# Mutating a minibinder against dephospho-CoA kinase

Target, dephospho-CoA kinase from Pseudomonadota: MFTVGLTGGIGSGKSTVADCFTALGVPVIDTDVIARELTAPARGTPPDARPAGGLGAAPGGAALNAIRATFGEAVMQADGTLDRAALRRRIFADHAARHQLEAILHPRIRQVVGQTLATLTAPYALIVIPLLVQRQDHPQGAGRGCKADKSATTTHRPEGERLAAYPLRVETSGYQDVLNRVLVVDCPEEAQIARVMARNGLTHAEIKAILAAQAGRAERLAVADDIIVNTASLEALRAEVAALHQRYLALAAAPSP

Starting design, a 63-residue minibinder: MRSNLSRRERRRLGRLLREILREAFYFEAAGLLTEDEVLEEAEKALEKYKEGASEEEFMRFFD

In silico complex, binder last:
Amino acid sequence: MFTVGLTGGIGSGKSTVADCFTALGVPVIDTDVIARELTAPARGTPPDARPAGGLGAAPGGAALNAIRATFGEAVMQADGTLDRAALRRRIFADHAARHQLEAILHPRIRQVVGQTLATLTAPYALIVIPLLVQRQDHPQGAGRGCKADKSATTTHRPEGERLAAYPLRVETSGYQDVLNRVLVVDCPEEAQIARVMARNGLTHAEIKAILAAQAGRAERLAVADDIIVNTASLEALRAEVAALHQRYLALAAAPSP
Amino acid sequence: MRSNLSRRERRRLGRLLREILREAFYFEAAGLLTEDEVLEEAEKALEKYKEGASEEEFMRFFD
């Protein structure tokens, strides 16, 4: 099945874009929902307890059991849920521990995605993926060669050029081999700040500091095969999604060697 | 509160703040925090930063 990864920074409107694709009949798989279900305790959840806005079924507790086995009871709450603060402390600035967590989560999320895709008959599917921030690195500008802007443009990439051909940090999420294209939701920084301010009492300067902790705009665009620019107009967004939908239908119908 | 920190101490606390925020986004990307929870964690960390908490006290943020 042809697959399109959807990602974007905090406050970019990623969920709104996903909703626009759903309205066109496109199945949407949300990996954040899958990951949360995998790390929740096993409960024998009824089949109708599905997450809103996404497709996917995950056995509860599978990753949670592996996390406990790897990191110990110190990362568990008394009620059997994950102690997320303790886990964050355990992996803080510890590359080996972080790699262990990724090794637990990525294969299991990919398995659920693959199982979900196998149940679909649509021409293509949208997979909502995290925008994984690169783990580097020094803000000292590790040299004049820091710019890797060969893919920092806002133009579409040619078909058949895979994300793995670039030295990108997104590959640490483990999705590169299941995606045919990556769609990035981009928006002006001031629009991101405004959307986040609408949800909480943080100041403009504080939100700007939070956004600086994510990958910069150039880095986000470097992983994109396609870009939607979210300017806060829902009608413009729907029109861009409709155009991309026609393109993805055509790409999904094209033979691939 | 913040009047008790040297410039060097404040710069060190600023680096820790940025690392905490990056780790929160890493957790969000792993599905262990929602976007709203990242913002809540960020708000708490920013409050500690503005208060001028000691480096040791700041590292207890995860508690």

The site is mostly helical and mixes nonpolar patches with charged side chains. Binder helix 1 sets F25 against target I10, I210, A213 and Q214, and F27 against target L87, R88 and I91. Helix 2 runs past target V196, L202 and E206, while helices 1 and 3 together cover target F92. All structures and binding effects here are computed, not measured.

Each variant is built on the incumbent, the best design so far, and compared with it. Mutations always refer to the binder.

## L21W+A42Y

If we introduce L21W+A42Y, the prediction is looser binding. Binder L21 and A42 both rest against target I210, approaching from different helices. The variant cannot be placed reliably, so its contacts are unknown. Two large aromatics plausibly overcrowd the space around I210, though neither can be blamed alone. The starting design remains the incumbent.

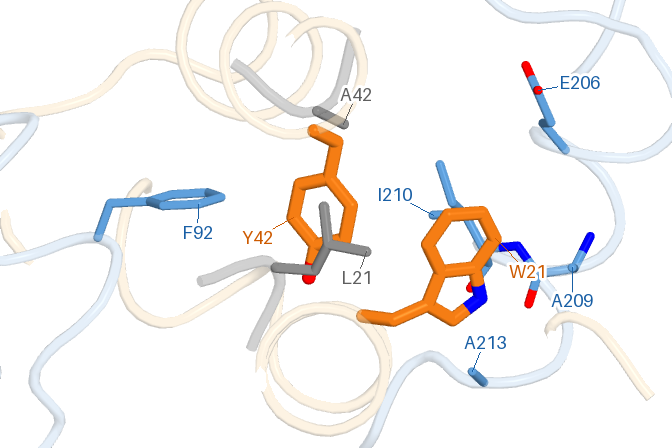
L21W+A42Y near target A209, I210 and A213, with the old binder laid onto the new pose, old side chains in gray, new ones in orange and target residues in blue. The close-ups each come from a single predicted structure, whose polar contacts are dashed; only those that persist from model to model count as bonds in the text.

## F25Y+T34I

F25Y+T34I greatly weakens predicted binding. Binder F25 sits among target I10, I210, A213 and Q214, whereas T34, in a loop, only grazes target R36. No dependable pose emerges. The added hydroxyl may suit that largely nonpolar patch poorly, or the loop may need its polar threonine. We keep neither mutation.

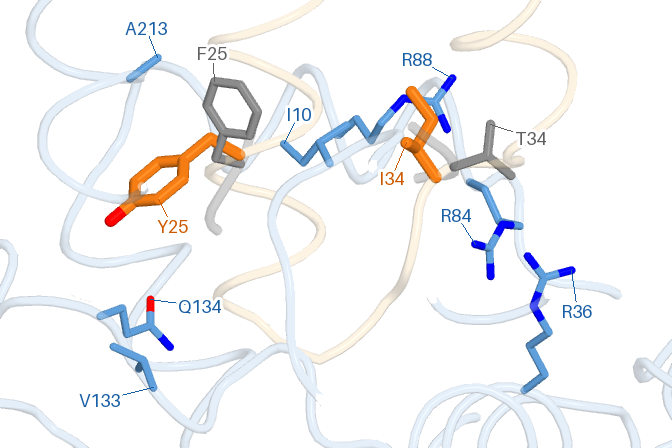
F25Y+T34I with target I10, R36 and A213.

## L32Q+E35N

Swapped into the incumbent, L32Q+E35N severely impairs modelled binding. Binder L32 contacts target T39 and makes a backbone hydrogen bond to target R84. Binder E35 lies against target I10 and forms a salt bridge with R199. The new pose is uncertain, but giving up both a hydrophobic side chain and a charge pair could explain the drop. The pair is discarded.

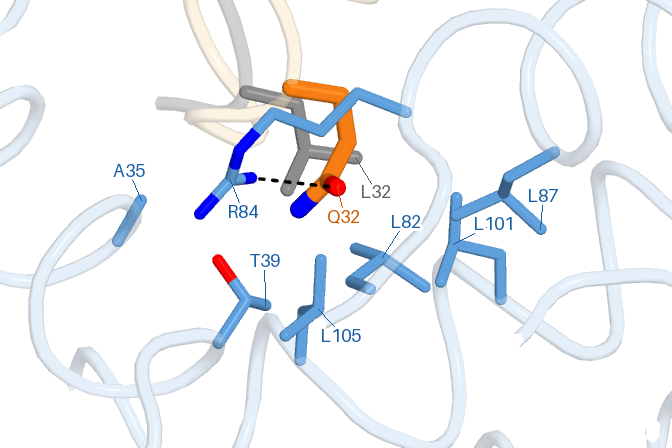
L32Q with target T39, L82 and R84.

## M59R

If we introduce M59R, predicted binding holds about steady. In helix 3, methionine leans on target F92, while arginine hardly reaches it. Other contacts shift: binder G31 gains a backbone hydrogen bond to target R84, and binder L32 replaces F27 against target L87. Other binder residues also cover F92, which may make the methionine dispensable. The incumbent stands.

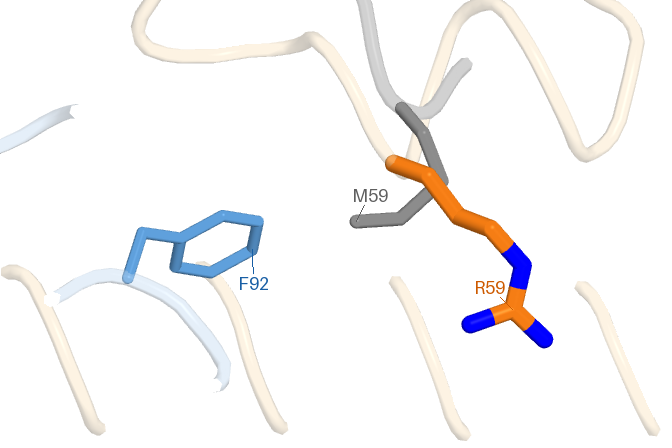
M59R beside target F92, with the old binder laid onto the new pose.

## A30E+E43R

A30E+E43R improves predicted binding. In helix 1, A30 only brushes target A35 and L105. The longer glutamate lies against L105 and H106 and hydrogen-bonds to H106, although it sits near the like charge of target E102. In helix 2, R43 keeps the contact that E43 makes with target L202. The added reach at position 30 is a plausible cause, but the two effects are not separated. Both mutations enter the incumbent.

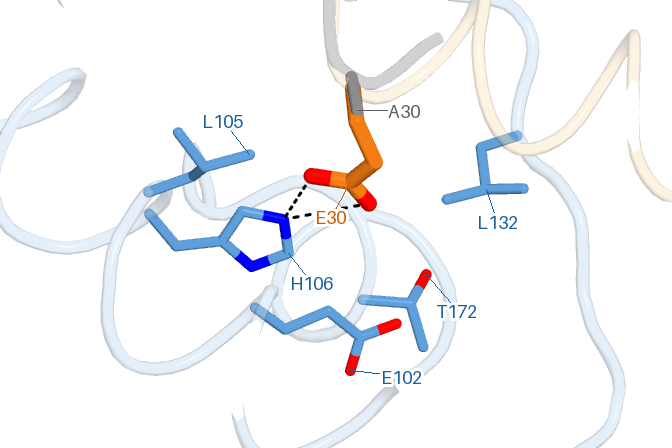
A30E with target E102, L105 and H106.

## E28K

Swapped into the incumbent, E28K does not appreciably alter computed binding. The helix 1 glutamate makes only marginal contact with target D32. Lysine forms a salt bridge with D32 but also approaches target K14, so attraction and repulsion may cancel. E28 stays.

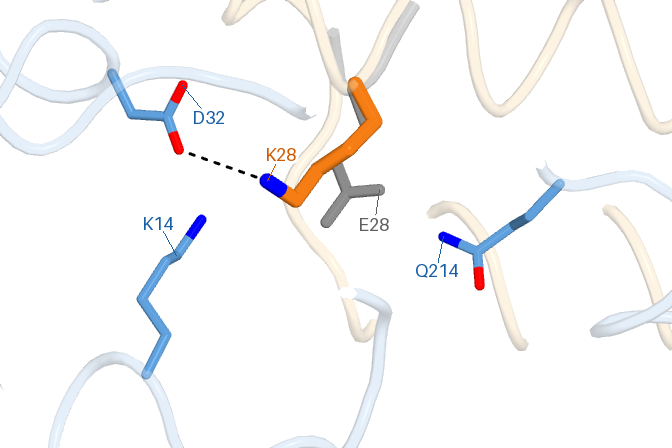
E28K with target K14 and D32.

## E30L+L32P

If we introduce E30L+L32P, looser binding is predicted. Leucine cannot make the side-chain hydrogen bond from binder E30 to target H106. Proline restricts the backbone and has no amide hydrogen, so it may disturb the loop where binder L32 meets target T39 and R84. Both explanations are inferences, since the variant has no trustworthy pose. We retain E30 and L32.

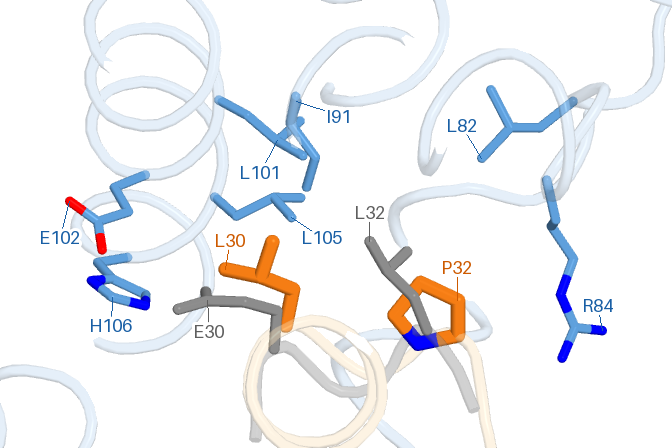
E30L+L32P with target R84, L105 and H106.

## R18M+A42G

R18M+A42G improves modelled binding. In helix 1, R18 has no lasting target contact, whereas methionine settles against target A212 and A213, a good chemical match for a flexible nonpolar chain. In helix 2, glycine gives up most of the contact between A42 and target I210. Binder I20 also gains a backbone hydrogen bond to target R88. The benefit could come from the methionine, from extra room at position 42, or from both. The pair is carried forward.

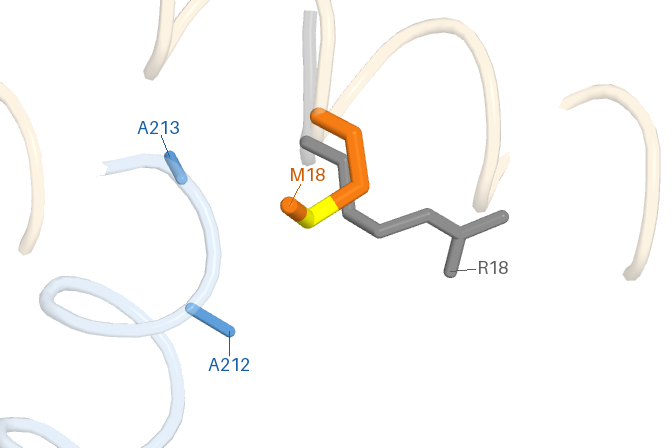
R18M with target A212 and A213.

## L46Y

Swapped into the incumbent, L46Y boosts predicted binding. This helix 2 leucine touches target E206, A209 and I210, and tyrosine shifts the footprint to A205, E206 and A209. Binder L39 and R43 gain contacts with target N200 and E206, respectively. Salt bridges from binder D36 to target R199 and from binder K50 to target E206 disappear, so better packing along this target helix appears to outweigh them. Y46 joins the incumbent.

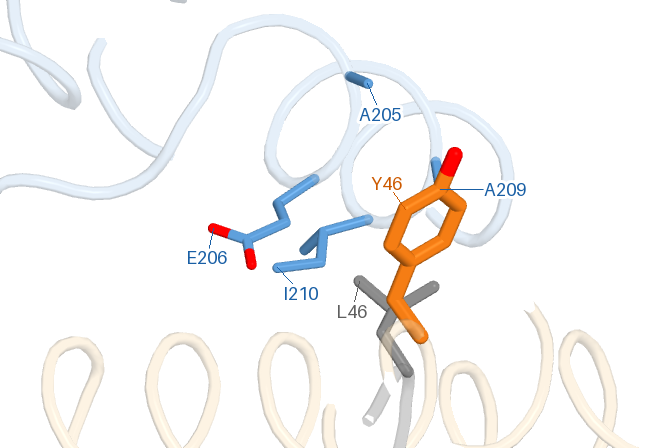
L46Y with target A205, E206, A209 and I210.

## F25W

If we introduce F25W, computed binding stays about level. Tryptophan keeps the phenylalanine's contacts with target I10, I210, A213 and Q214 and adds a hydrogen bond to the I210 backbone. Meanwhile, binder E35 switches its salt bridge from target R199 to K14. The patch seems to accept a larger aromatic without rewarding it. F25 stays.

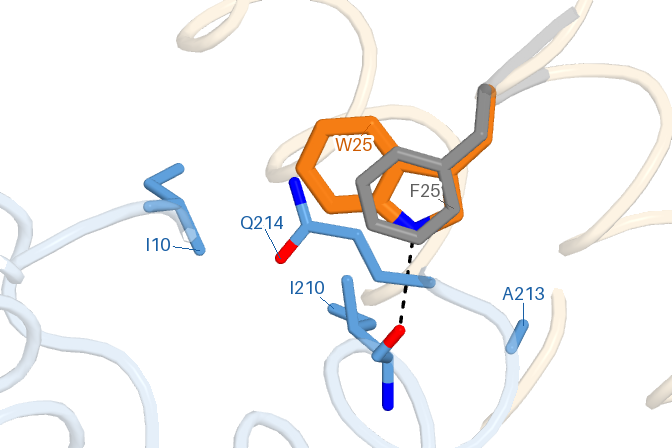
F25W with target I10, I210, A213 and Q214.

## F27L+L39A

F27L+L39A sharply weakens predicted binding. Binder F27 lies against target L87, R88 and I91, and binder L39 nestles among target I10, V196, N200, L202 and I210. The variant yields no reliable pose. Shrinking both side chains probably leaves gaps in two separate patches, though the share of each is unknown. Neither mutation is kept.

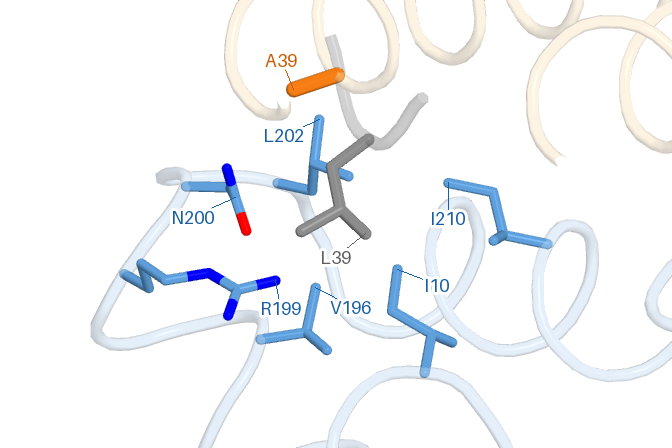
L39A with target I10, V196, L202 and I210.

## Y26H

Swapped into the incumbent, Y26H leaves modelled binding essentially unchanged. The helix 1 tyrosine contacts target R98, E102 and L132, while the smaller histidine meets target L131. Binder A29 also moves to L131, and binder E30 gains contact with target L101 but loses its hydrogen bond to H106. The new contacts may roughly replace the old. Y26 stays.

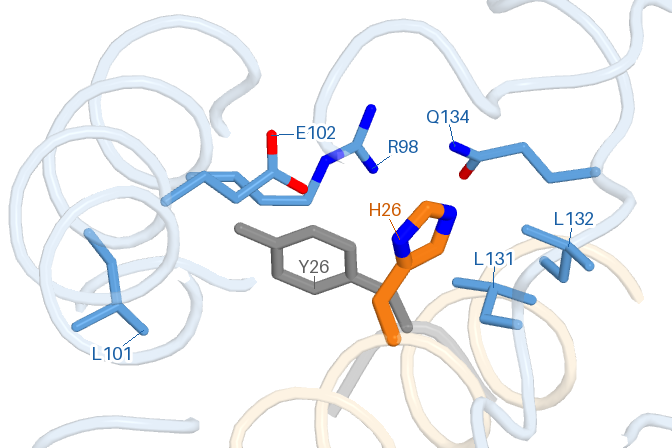
Y26H with target R98, E102, L131 and L132.

## E41Q+Y46F

If we introduce E41Q+Y46F, we see looser predicted binding. In helix 2, the salt bridge from E41 to target R88 becomes a hydrogen bond from neutral glutamine. F46, lacking the hydroxyl, leaves target A205 and returns to the earlier leucine's footprint on E206, A209 and I210. Binder D36 and K50 regain their salt bridges, apparently without compensating. Either mutation could be responsible, and both are dropped.

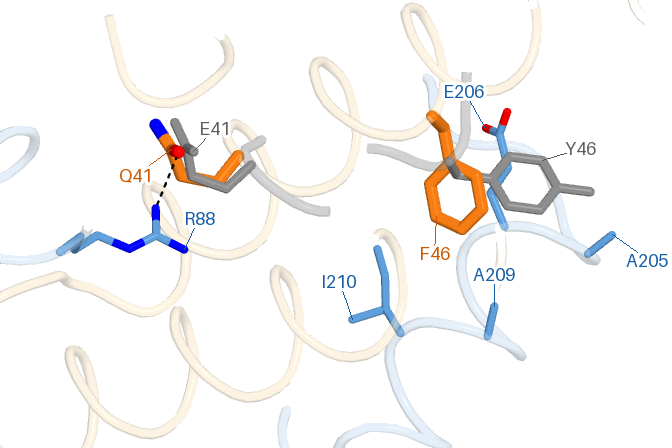
E41Q+Y46F with target R88, A205, E206 and I210.

## E30K

E30K improves computed binding. Glutamate puts a negative charge beside target E102, whereas lysine forms a salt bridge with it and still lies along target L105. The contact and hydrogen bond with target H106 are lost, and binder E19 gains a salt bridge to target R135. Turning repulsion into attraction while keeping a long side chain is the likely benefit. K30 enters the incumbent.

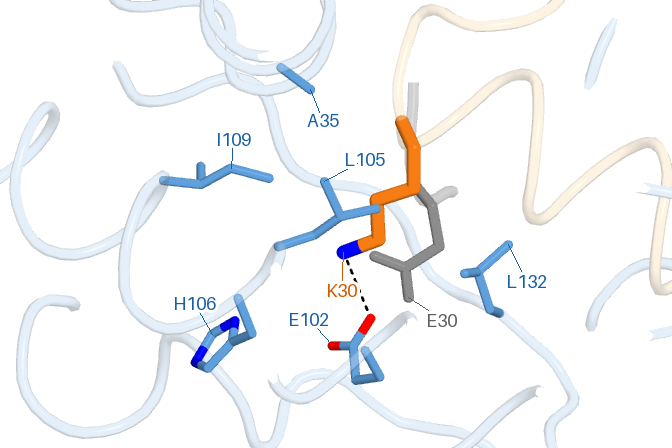
E30K with target E102, L105 and H106.

## E28K+A29G

Swapped into the incumbent, E28K+A29G impairs predicted binding. Binder K28 again pairs with target D32, which E28 only skims. Binder A29 fits against target P130 and L132, but glycine loses both and just grazes D32. Because E28K alone is neutral in an earlier incumbent, suspicion falls on A29G, which removes a methyl group from the interface and may destabilize helix 1. The incumbent stands.

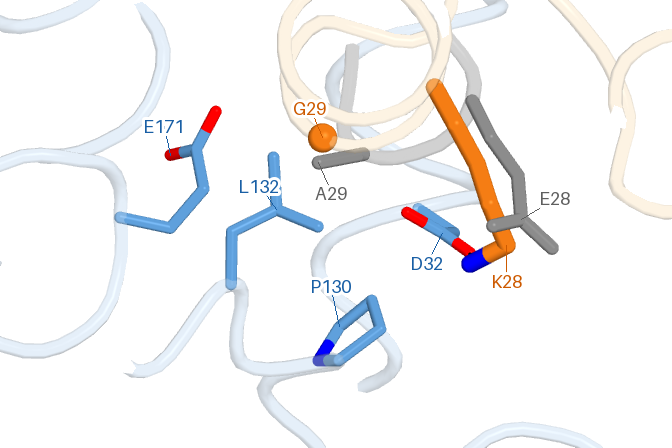
E28K+A29G with target D32, P130 and L132.

## E19V+E28K

If we introduce E19V+E28K, the prediction is roughly steady binding. In helix 1, E19 contacts target F92 and L163 and pairs with R135. Valine keeps F92 and picks up target A93, perhaps offsetting the lost salt bridge. Binder K28 makes only glancing contact with target D32 and P130. Binder A29 loses target P130 and L132 here too, so those contacts alone do not explain the previous variant's decline. Neither mutation is adopted.

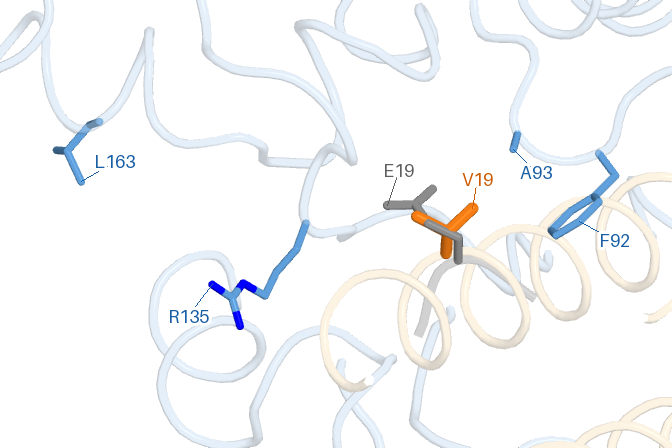
E19V with target F92, A93, R135 and L163.

## R18M+A30K+A42G+E43R+L46Y

The best design overall carries these mutations and is predicted to bind far better than the starting design.

Final sequence: MRSNLSRRERRRLGRLLMEILREAFYFEAKGLLTEDEVLEEGRKAYEKYKEGASEEEFMRFFD

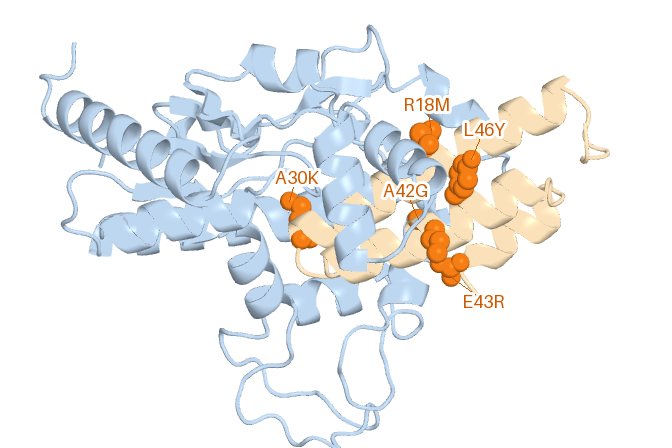
The final complex, with the target in pale blue, the binder in pale orange and the side chains that differ from the start as orange spheres.

## What this target wants from a binder

The predictions favor substantial hydrophobic side chains at binder positions 25 and 39, around target I10 and I210, and at position 27, against target L87 and I91. Position 25 accepts phenylalanine or tryptophan. The clearest individual gains are tyrosine at 46, along target A205, E206 and A209, and lysine at 30, which complements target E102 while touching L105. Binder M18, over target A212 and A213, is favored together with G42, and R43 is likewise supported only as part of a pair.

Paired mutations also suggest keeping binder A29, the loop's L32, and the acidic E35 and E41 opposite target R199 and R88. Binder positions 19, 26, 28 and 59 look more tolerant, and an added salt bridge or hydrogen bond does not guarantee better predicted binding. The combinations to avoid are bulky aromatics at both 21 and 42, smaller side chains at both 27 and 39, F25Y with T34I, and the pairs that put glutamine or proline at 32.